User: A tyrosine sits among leucine, isoleucine and lysine side chains on a helical face of my target, a SiaC family regulatory phosphoprotein domain-containing protein from Bacteroidota.

Target: MSPTKNTPEILLNPEGIIRIRGRSIHENVIVFFAPVEDWITQYIINPASVTCVDMNLEYCNSASAKVLIHVLQKITYVSLKNKKFIFNWYYEDGDDDILERGEYFAAILDVPFNFIKIS

Starting minibinder: SPPSEDDLELELEVQRLVRELKRAVDRGASEDELRRRIEAIEEAAEDNREIAREAFIQIIVLLSDSEPRSLLDELVEYFEETYGFPPPYPALNQ

Predicted complex (target, then binder):
């Protein structure tokens, strides 16, 4: 899915590569993420050995945060098939708001994130 | 909708039961034991439709490789009847 001003770019690869990049401020965020959730629901039945999720968000409102938490929670279901997941959370140096958002997601999901500082 | 304290407690109990089911599947438990554990999950989750739906998705994921085929087919049929759309389950009959 290509980005817009208010929606992120999303890559969904069955080989275990999932990328979410950009801004998520769309007022209709549930509709935007519905096909992503559908894809993940099918993917987790026969997932790759390692699912690597890269999250590089410039901005994420609270409605988008709730949907993203649910998306990430579904990805953790690969462990029910004895497969692995890796969550990478990218943040710009000095962007405490984005870093704190990632820490919040990791705490809610009770899973480790790799926090990766960029420039 | 905002999570209540009862919903959080329910979710934690259901997740514990799902983990126990996973352990039973991993050790090759009998179909009778798997059915009893699935029934316990259904009963625990019956008061919250969304928690129940997510639990059944997890159960179907757990069983998709183990292939007591009649049990899996039964759960897929139950899911579709209960939630109005097919579960996240590749067509074993494709």
């Amino acid at each position: 899915m290509s980005p817009t001003k208010n929606t992120p770019e999303i890559l969904l690869n069955p080989e275990g590569i999932i990328r979410i990049r950009g801004r998520s401020i769309h007022e209709n965020v549930i509709v935007f993420f519905a096909p992503v959730e559908d894809w993940i629901t099918q993917y987790i039945i026969n997932p790759a050995s390692v699912t690597c999720v890269d999250m590089n968000l410039e901005y994420c409102n609270s409605a988008s945060a709730k949907v993203l938490i649910h998306v990430l929670q579904k990805i953790t279901y690969v462990s029910l098939k004895n497969k692995k997941f890796i969550f990478n959370w990218y943040y710009e140096d000095g962007d405490d708001d984005i870093l704190e958002r990632g820490e919040y997601f990791a705490a809610i999901l009770d899973v480790p994130f790799n926090f990766i500082k960029i420039s | 909708s905002p999570p209540s304290e009862d919903d959080l407690e329910l979710e934690l109990e259901v997740q514990r039961l799902v983990r126990e089911l996973k352990r039973a599947v991993d050790r090759g438990a009998s179909e009778d034991e798997l059915r009893r554990r699935i029934e316990a999950i259904e009963e625990a989750a019956e008061d919250n439709r969304e928690i129940a739906r997510e639990a059944f998705i997890q159960i179907i994921v757990l069983l998709s490789d183990s292939e007591p085929r009649s049990l899996l087919d039964e759960l897929v049929e139950y899911f579709e009847e209960t939630y109005g759309f097919p579960p996240p389950y590749p067509a074993l009959n494709q």

Expert: The structures and effects here all come from prediction, with no binding measurements behind them. Each trial swaps binder residues in the parent, meaning the best design so far.

User: Binder E54 salt-bridges target K74 and hydrogen-bonds to Y77, while binder Q58 rests against target Y77 and L80. I can only afford improvements. Does E54→D with Q58→M qualify?

Expert: It doesn't; predicted binding is flat, so the parent stays. The shorter D54 keeps the salt bridge but loses the hydrogen bond, while M58 adds target I44. Gains and losses, here and elsewhere, may cancel.

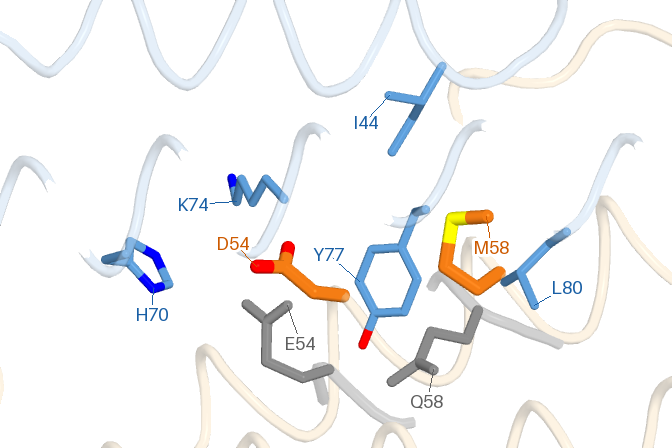
E54→D and Q58→M, with old side chains gray, new ones orange, and target I44, H70, K74, Y77 and L80 blue. These views use one predicted model apiece and draw its polar contacts as dashes; the text follows the consensus of the predictions, so the two can differ.

User: Binder P88 lies against target T41. Will P88→Y engage the target more strongly?

Expert: Yes, more strongly in the prediction, and it is carried forward. Y88 meets target Q42 and I45 instead. Either those contacts or freeing the loop from proline could help.

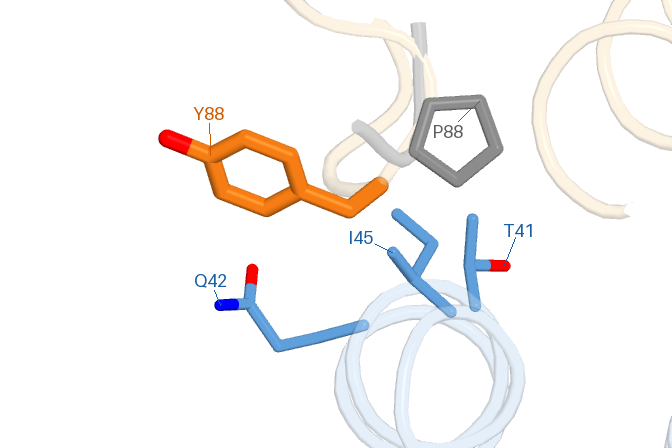
P88→Y beside target T41, Q42 and I45.

User: Binder Q58 contacts target Y77 and L80, and binder P90 now meets target D38. Characterise Q58→F with P90→Y.

Expert: Predicted binding is severely impaired, and no reliable pose emerges. The rings may be too bulky, but neither is tested alone.

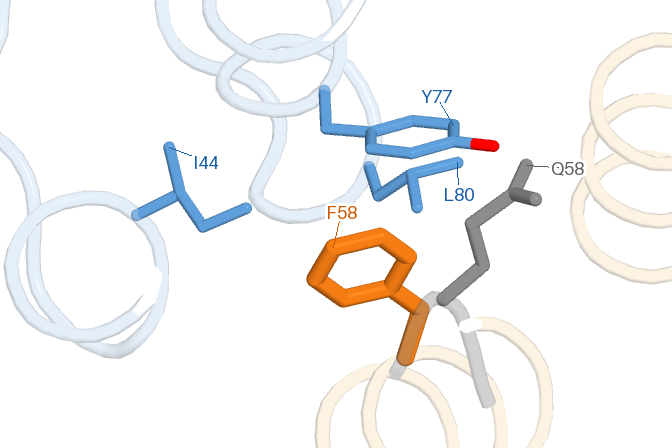
Q58→F beside target I44, Y77 and L80.

User: Binder P3, in the opening loop, has no stable target contact. Would P3→F be preferred over the parent?

Expert: No; neither is predicted to bind better. F3 finds no lasting partner either, which probably explains the tie.

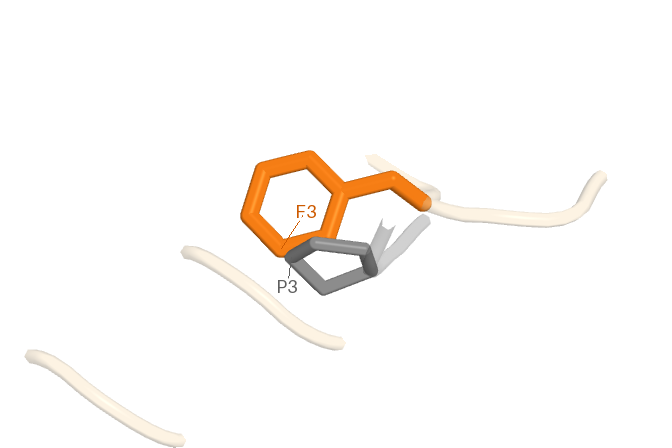
P3→F, with the old binder overlaid on the new pose.

User: Binder P3 and D73 lack stable target contacts, while Y88 meets target Q42 and I45. Is the combined effect of P3→F, D73→L and Y88→A positive, negative or null?

Expert: Positive for computed affinity, so all three enter the parent. F3 and L73 make no lasting contact, A88 only grazes target Q42, and binder L92 gains target I45. The loop may settle differently, and its tyrosine appears dispensable, but no single swap earns the credit.

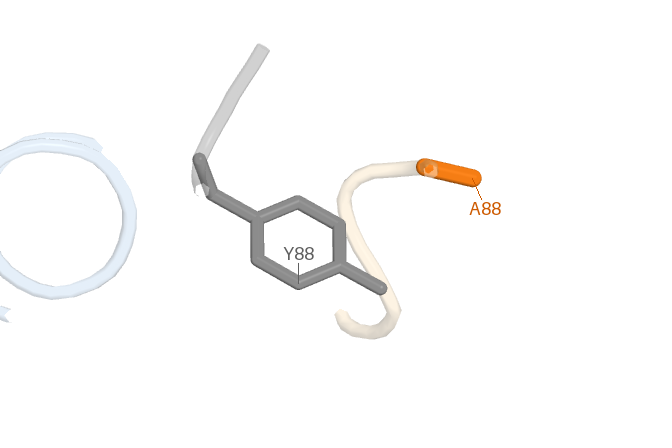
Y88→A, with the old binder overlaid on the new pose.

User: Binder V61, on helix 3, nestles among target I44, L80 and K81, and binder D65 salt-bridges that lysine. How does V61→A with D65→L rank?

Expert: Far below the parent in predicted binding, with no dependable pose. Shrinking a hydrophobic contact while removing a charge pair probably strips too much from this patch.

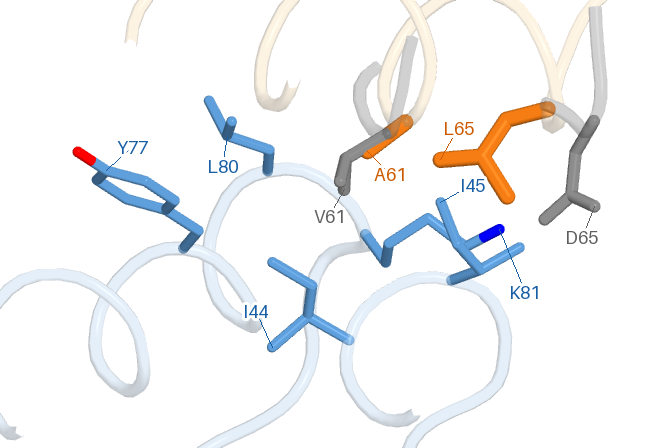
V61→A and D65→L overlaid on the earlier pose, near target I44, L80 and K81.

User: Binder E11 grazes target Q73, and binder L62 grazes target L80. Does E11→R with L62→A qualify as an improvement?

Expert: It doesn't; predicted binding falls sharply and the placement becomes uncertain. Such light contacts don't explain so large a loss.

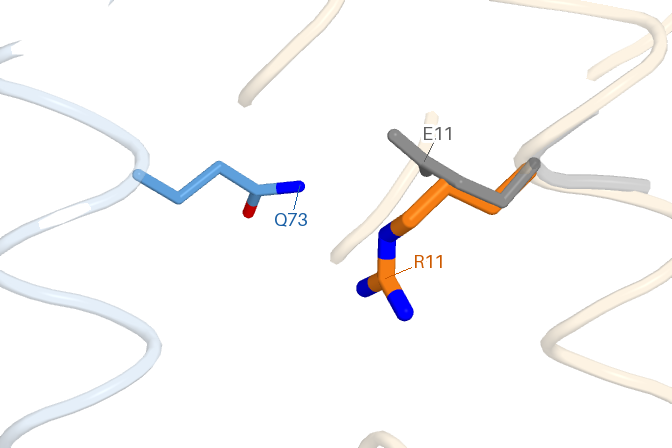
E11→R overlaid on the earlier pose, near target Q73.

User: Binder A91 brushes target I45. Will A91→G strengthen engagement?

Expert: No, it is expected to bind less strongly. G91 loses that touch, and glycine may also loosen the loop.

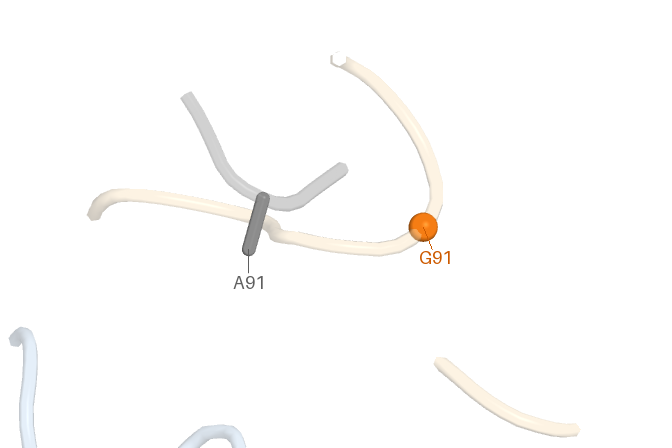
A91→G, with the old binder overlaid on the new pose.

User: Binder E11 skims target Q73, and binder Y89 lies against target T41 and I45. Characterise E11→M with Y89→F.

Expert: Predicted binding improves, and both are kept. M11 still skims Q73, and F89 retains T41. Elsewhere, binder S1 hydrogen-bonds to target Y104, and binder P2 settles against target K66 and Y104. This newly engaged tip may explain the gain, though neither swap is isolated.

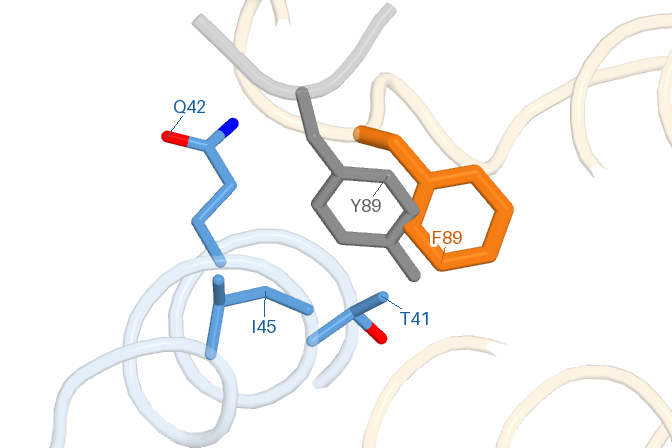
Y89→F beside target T41, Q42 and I45.

User: Binder F3 now sits against target I69, H70 and I108, while binder E54 holds target K74 and Y77. Would F3→Y with E54→L be preferred?

Expert: No, the parent is predicted to bind far better, and the variant has no trustworthy pose. Leucine cannot make glutamate's polar bonds, and the added hydroxyl may suit the largely hydrophobic patch poorly.

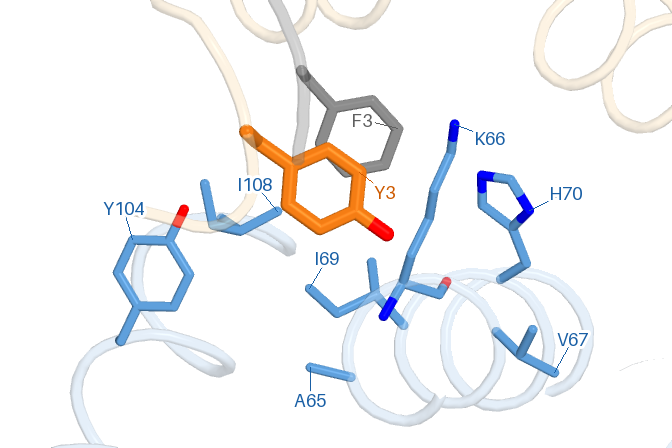
F3→Y among target K66, I69, H70, Y104 and I108.

User: Binder D65 pairs with target K81, and binder F89 rests on target T41. Is D65→E with F89→G positive, negative or null?

Expert: Strongly negative for predicted affinity, leaving the pose unresolved. Glutamate keeps the charge but may reach too far, while glycine removes a ring and adds flexibility. Either could be responsible.

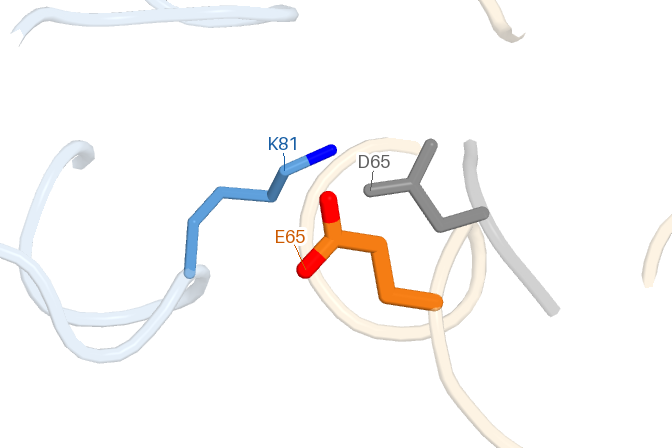
D65→E beside target K81.

User: Binder Q58 meets target Y77 and L80, binder D65 pairs with target K81, and binder P86 brushes target D38. Where do Q58→Y, D65→A and P86→H together rank?

Expert: Below the parent in modelled binding. Y58 contacts target I44 and Y77 and hydrogen-bonds to K74, A65 touches K81 without a salt bridge, and H86 grazes target T41. The pose shifts, and the binder's tip loses target K66 and Y104. Those losses probably outweigh new contacts with target I30, H70 and Q73.

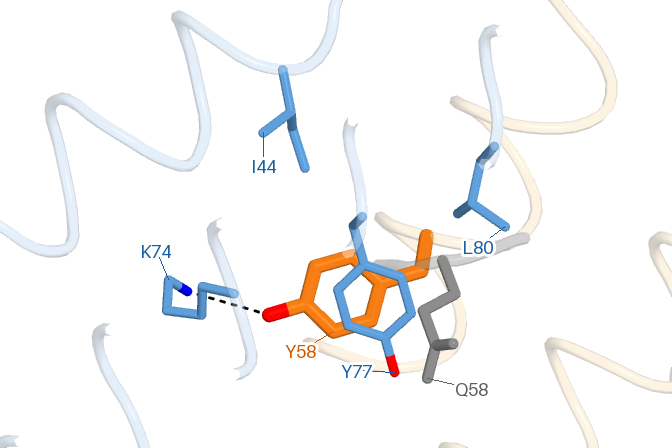
Q58→Y beside target I44, K74, Y77 and L80.

User: Binder E54 bonds with target K74 and Y77, and binder P86 skims target D38. Does E54→K with P86→I merit my budget?

Expert: It doesn't; predicted binding drops steeply, with no convincing pose. Repulsion between the new lysine and target K74 is plausible, though I86 may contribute.

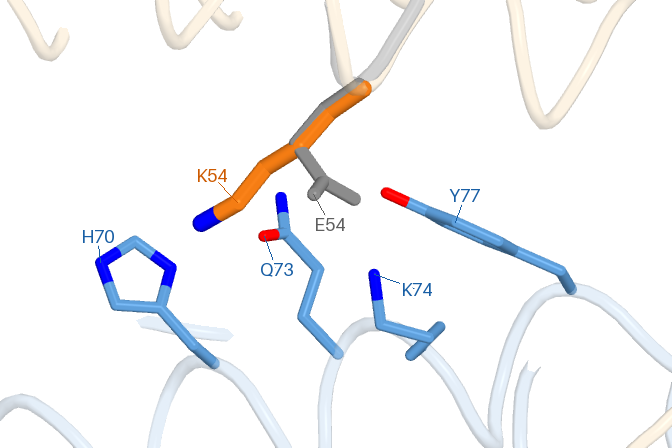
E54→K overlaid on the earlier pose, near target H70, Q73, K74 and Y77.

User: Binder P2 touches target K66 and Y104, while L12, on binder helix 1, has no stable partner. Will P2→L with L12→R engage more strongly?

Expert: Yes, more strongly by prediction, and this becomes the parent. L2 fits against target S62, A65 and Y104, with a backbone hydrogen bond to Y104, although binder S1 loses its own. R12 hydrogen-bonds to the backbone of target A107 and I108. Leucine's larger surface and arginine's reach may both help.

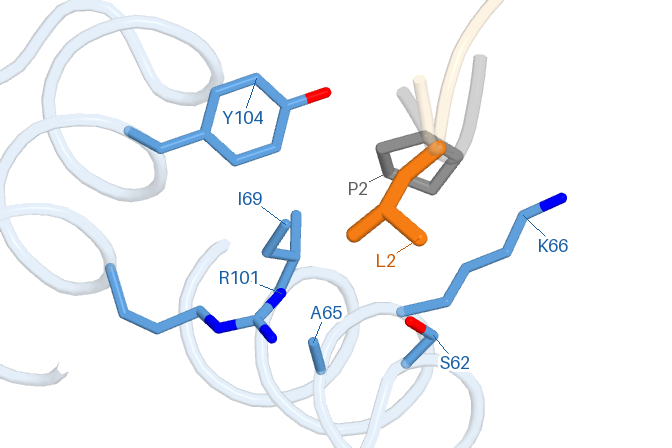
P2→L among target S62, A65, K66 and Y104.

User: Binder V76, on helix 4, and N93, in the tail, lack lasting target contacts. Characterise V76→I with N93→L.

Expert: Predicted binding is unchanged, so neither is kept. Both replacements also stay unengaged, the likely reason.

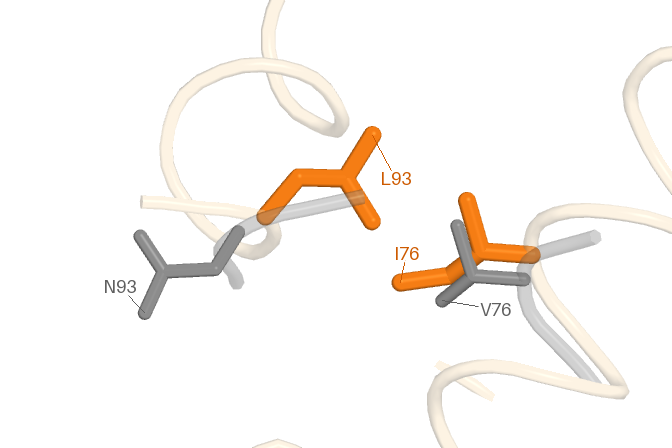
V76→I and N93→L, with no target residue close enough to draw.

User: Binder M11 brushes target Q73, and binder Q15 has no stable partner. Would M11→S with Q15→F be preferred?

Expert: No, the parent is expected to bind far better. S11 loses its contact, F15 only grazes Q73, and binder L2 loses its packing against target S62, A65 and Y104. Disturbing that tip may account for the drop.

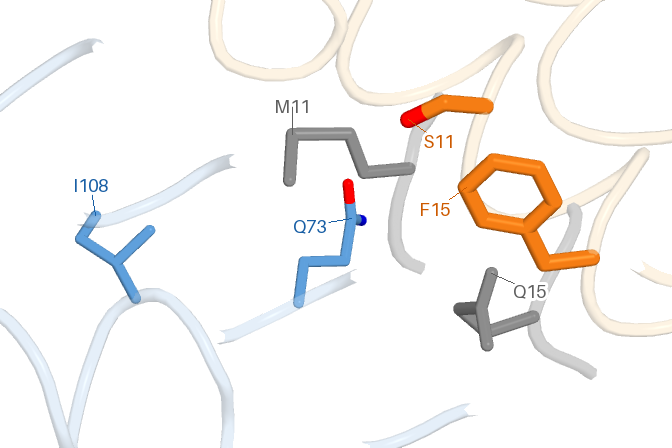
M11→S and Q15→F near target Q73 and I108.

User: Binder M11 skims target Q73, and binder R19 lacks a lasting contact. Is M11→S with R19→Q positive, negative or null?

Expert: Negative for computed affinity. S11 still skims Q73, and Q19 brushes target L80. However, binder F3 loses target H70 and binder R12 loses its bond to target I108, suggesting a looser fit there.

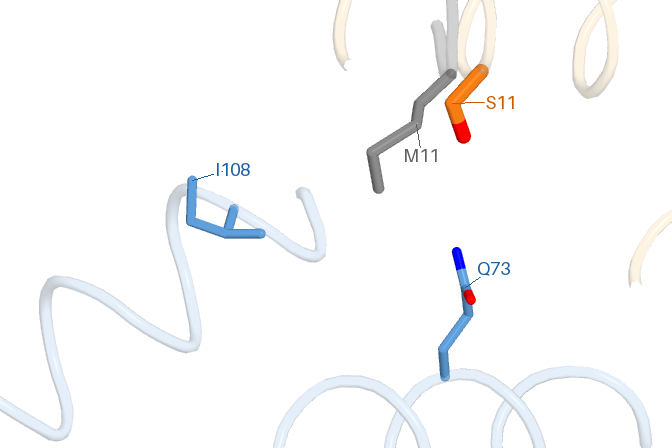
M11→S near target Q73 and I108.

User: Binder V18 grazes target L80, and binder A91 now has no stable partner. How does V18→A with A91→P rank?

Expert: Below the parent in predicted binding. Neither new residue holds a contact, although binder P90 gains target I45. Lost hydrophobic bulk on helix 1 or a stiffer loop could be the cost.

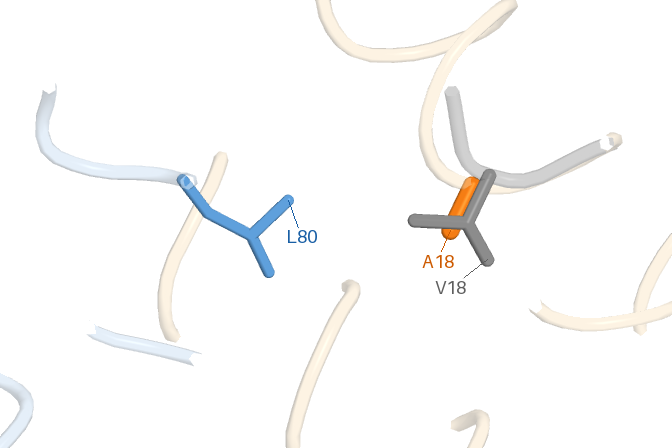
V18→A near target L80.

User: Binder M11 lightly touches target Q73, and A55, on binder helix 3, has no lasting contact. Does M11→S with A55→G qualify as an improvement?

Expert: It doesn't; predicted binding is flat. S11 still grazes Q73 and G55 stays unengaged, while binder V18 gains packing against target L80 and binder F3 loses target H70. Serine seems tolerable here, which casts suspicion on Q15→F and R19→Q in the earlier pairs without proving either responsible.

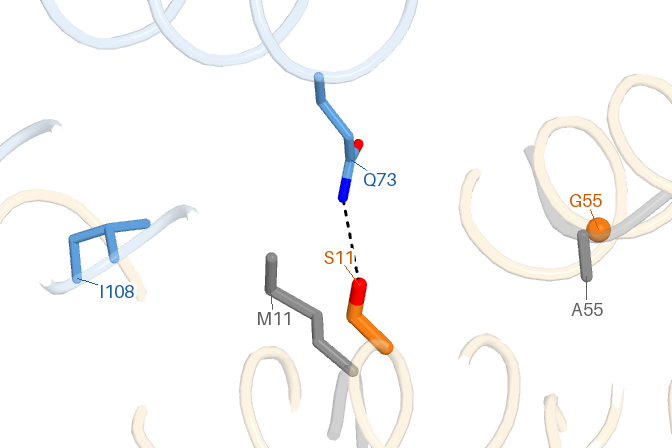
M11→S and A55→G, with target Q73 and I108.

User: Which design is best overall, and what does this target want?

Expert: The best carries P2→L, P3→F, E11→M, L12→R, D73→L, P88→A and Y89→F, and is predicted to bind far better than the start, with a confidently modelled interface.

Its sequence: SLFSEDDLELMREVQRLVRELKRAVDRGASEDELRRRIEAIEEAAEDNREIAREAFIQIIVLLSDSEPRSLLLELVEYFEETYGFPPAFPALNQ

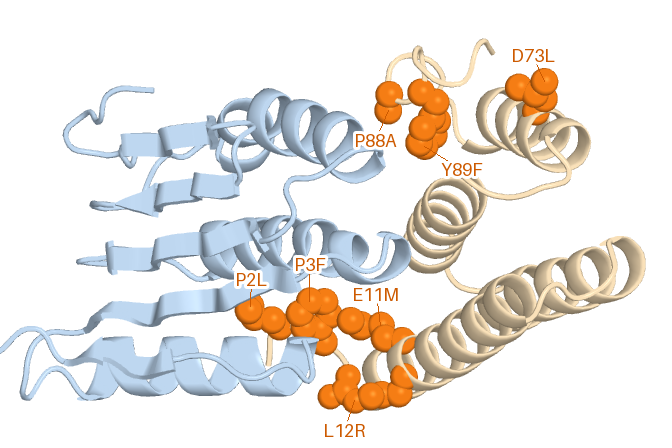
The final complex, with the target pale blue, the binder pale orange and changed side chains as orange spheres.

The predictions favor a hydrophobic centre flanked by charge pairs. Binder I57, Q58 and V61 cover the patch formed by target I44, Y77 and L80, while acidic binder E54 and D65 pair with target K74 and K81. Binder K22 and S64 add hydrogen bonds to target N82 and K81.

They also favor an engaged amino terminus, with leucine at binder position 2 against target Y104, phenylalanine at 3 against target I69, H70 and I108, and arginine at 12 reaching the target backbone. At the other end, the binder's small A88 and aromatic F89 cover target T41 and I45 in the final model.

They disfavor removing the acids at binder positions 54 and 65, putting rings at 58, shrinking 61, and placing glycine at 89 or 91. Of those warnings, only A91→G rests on a single swap; the others are inferred from combinations.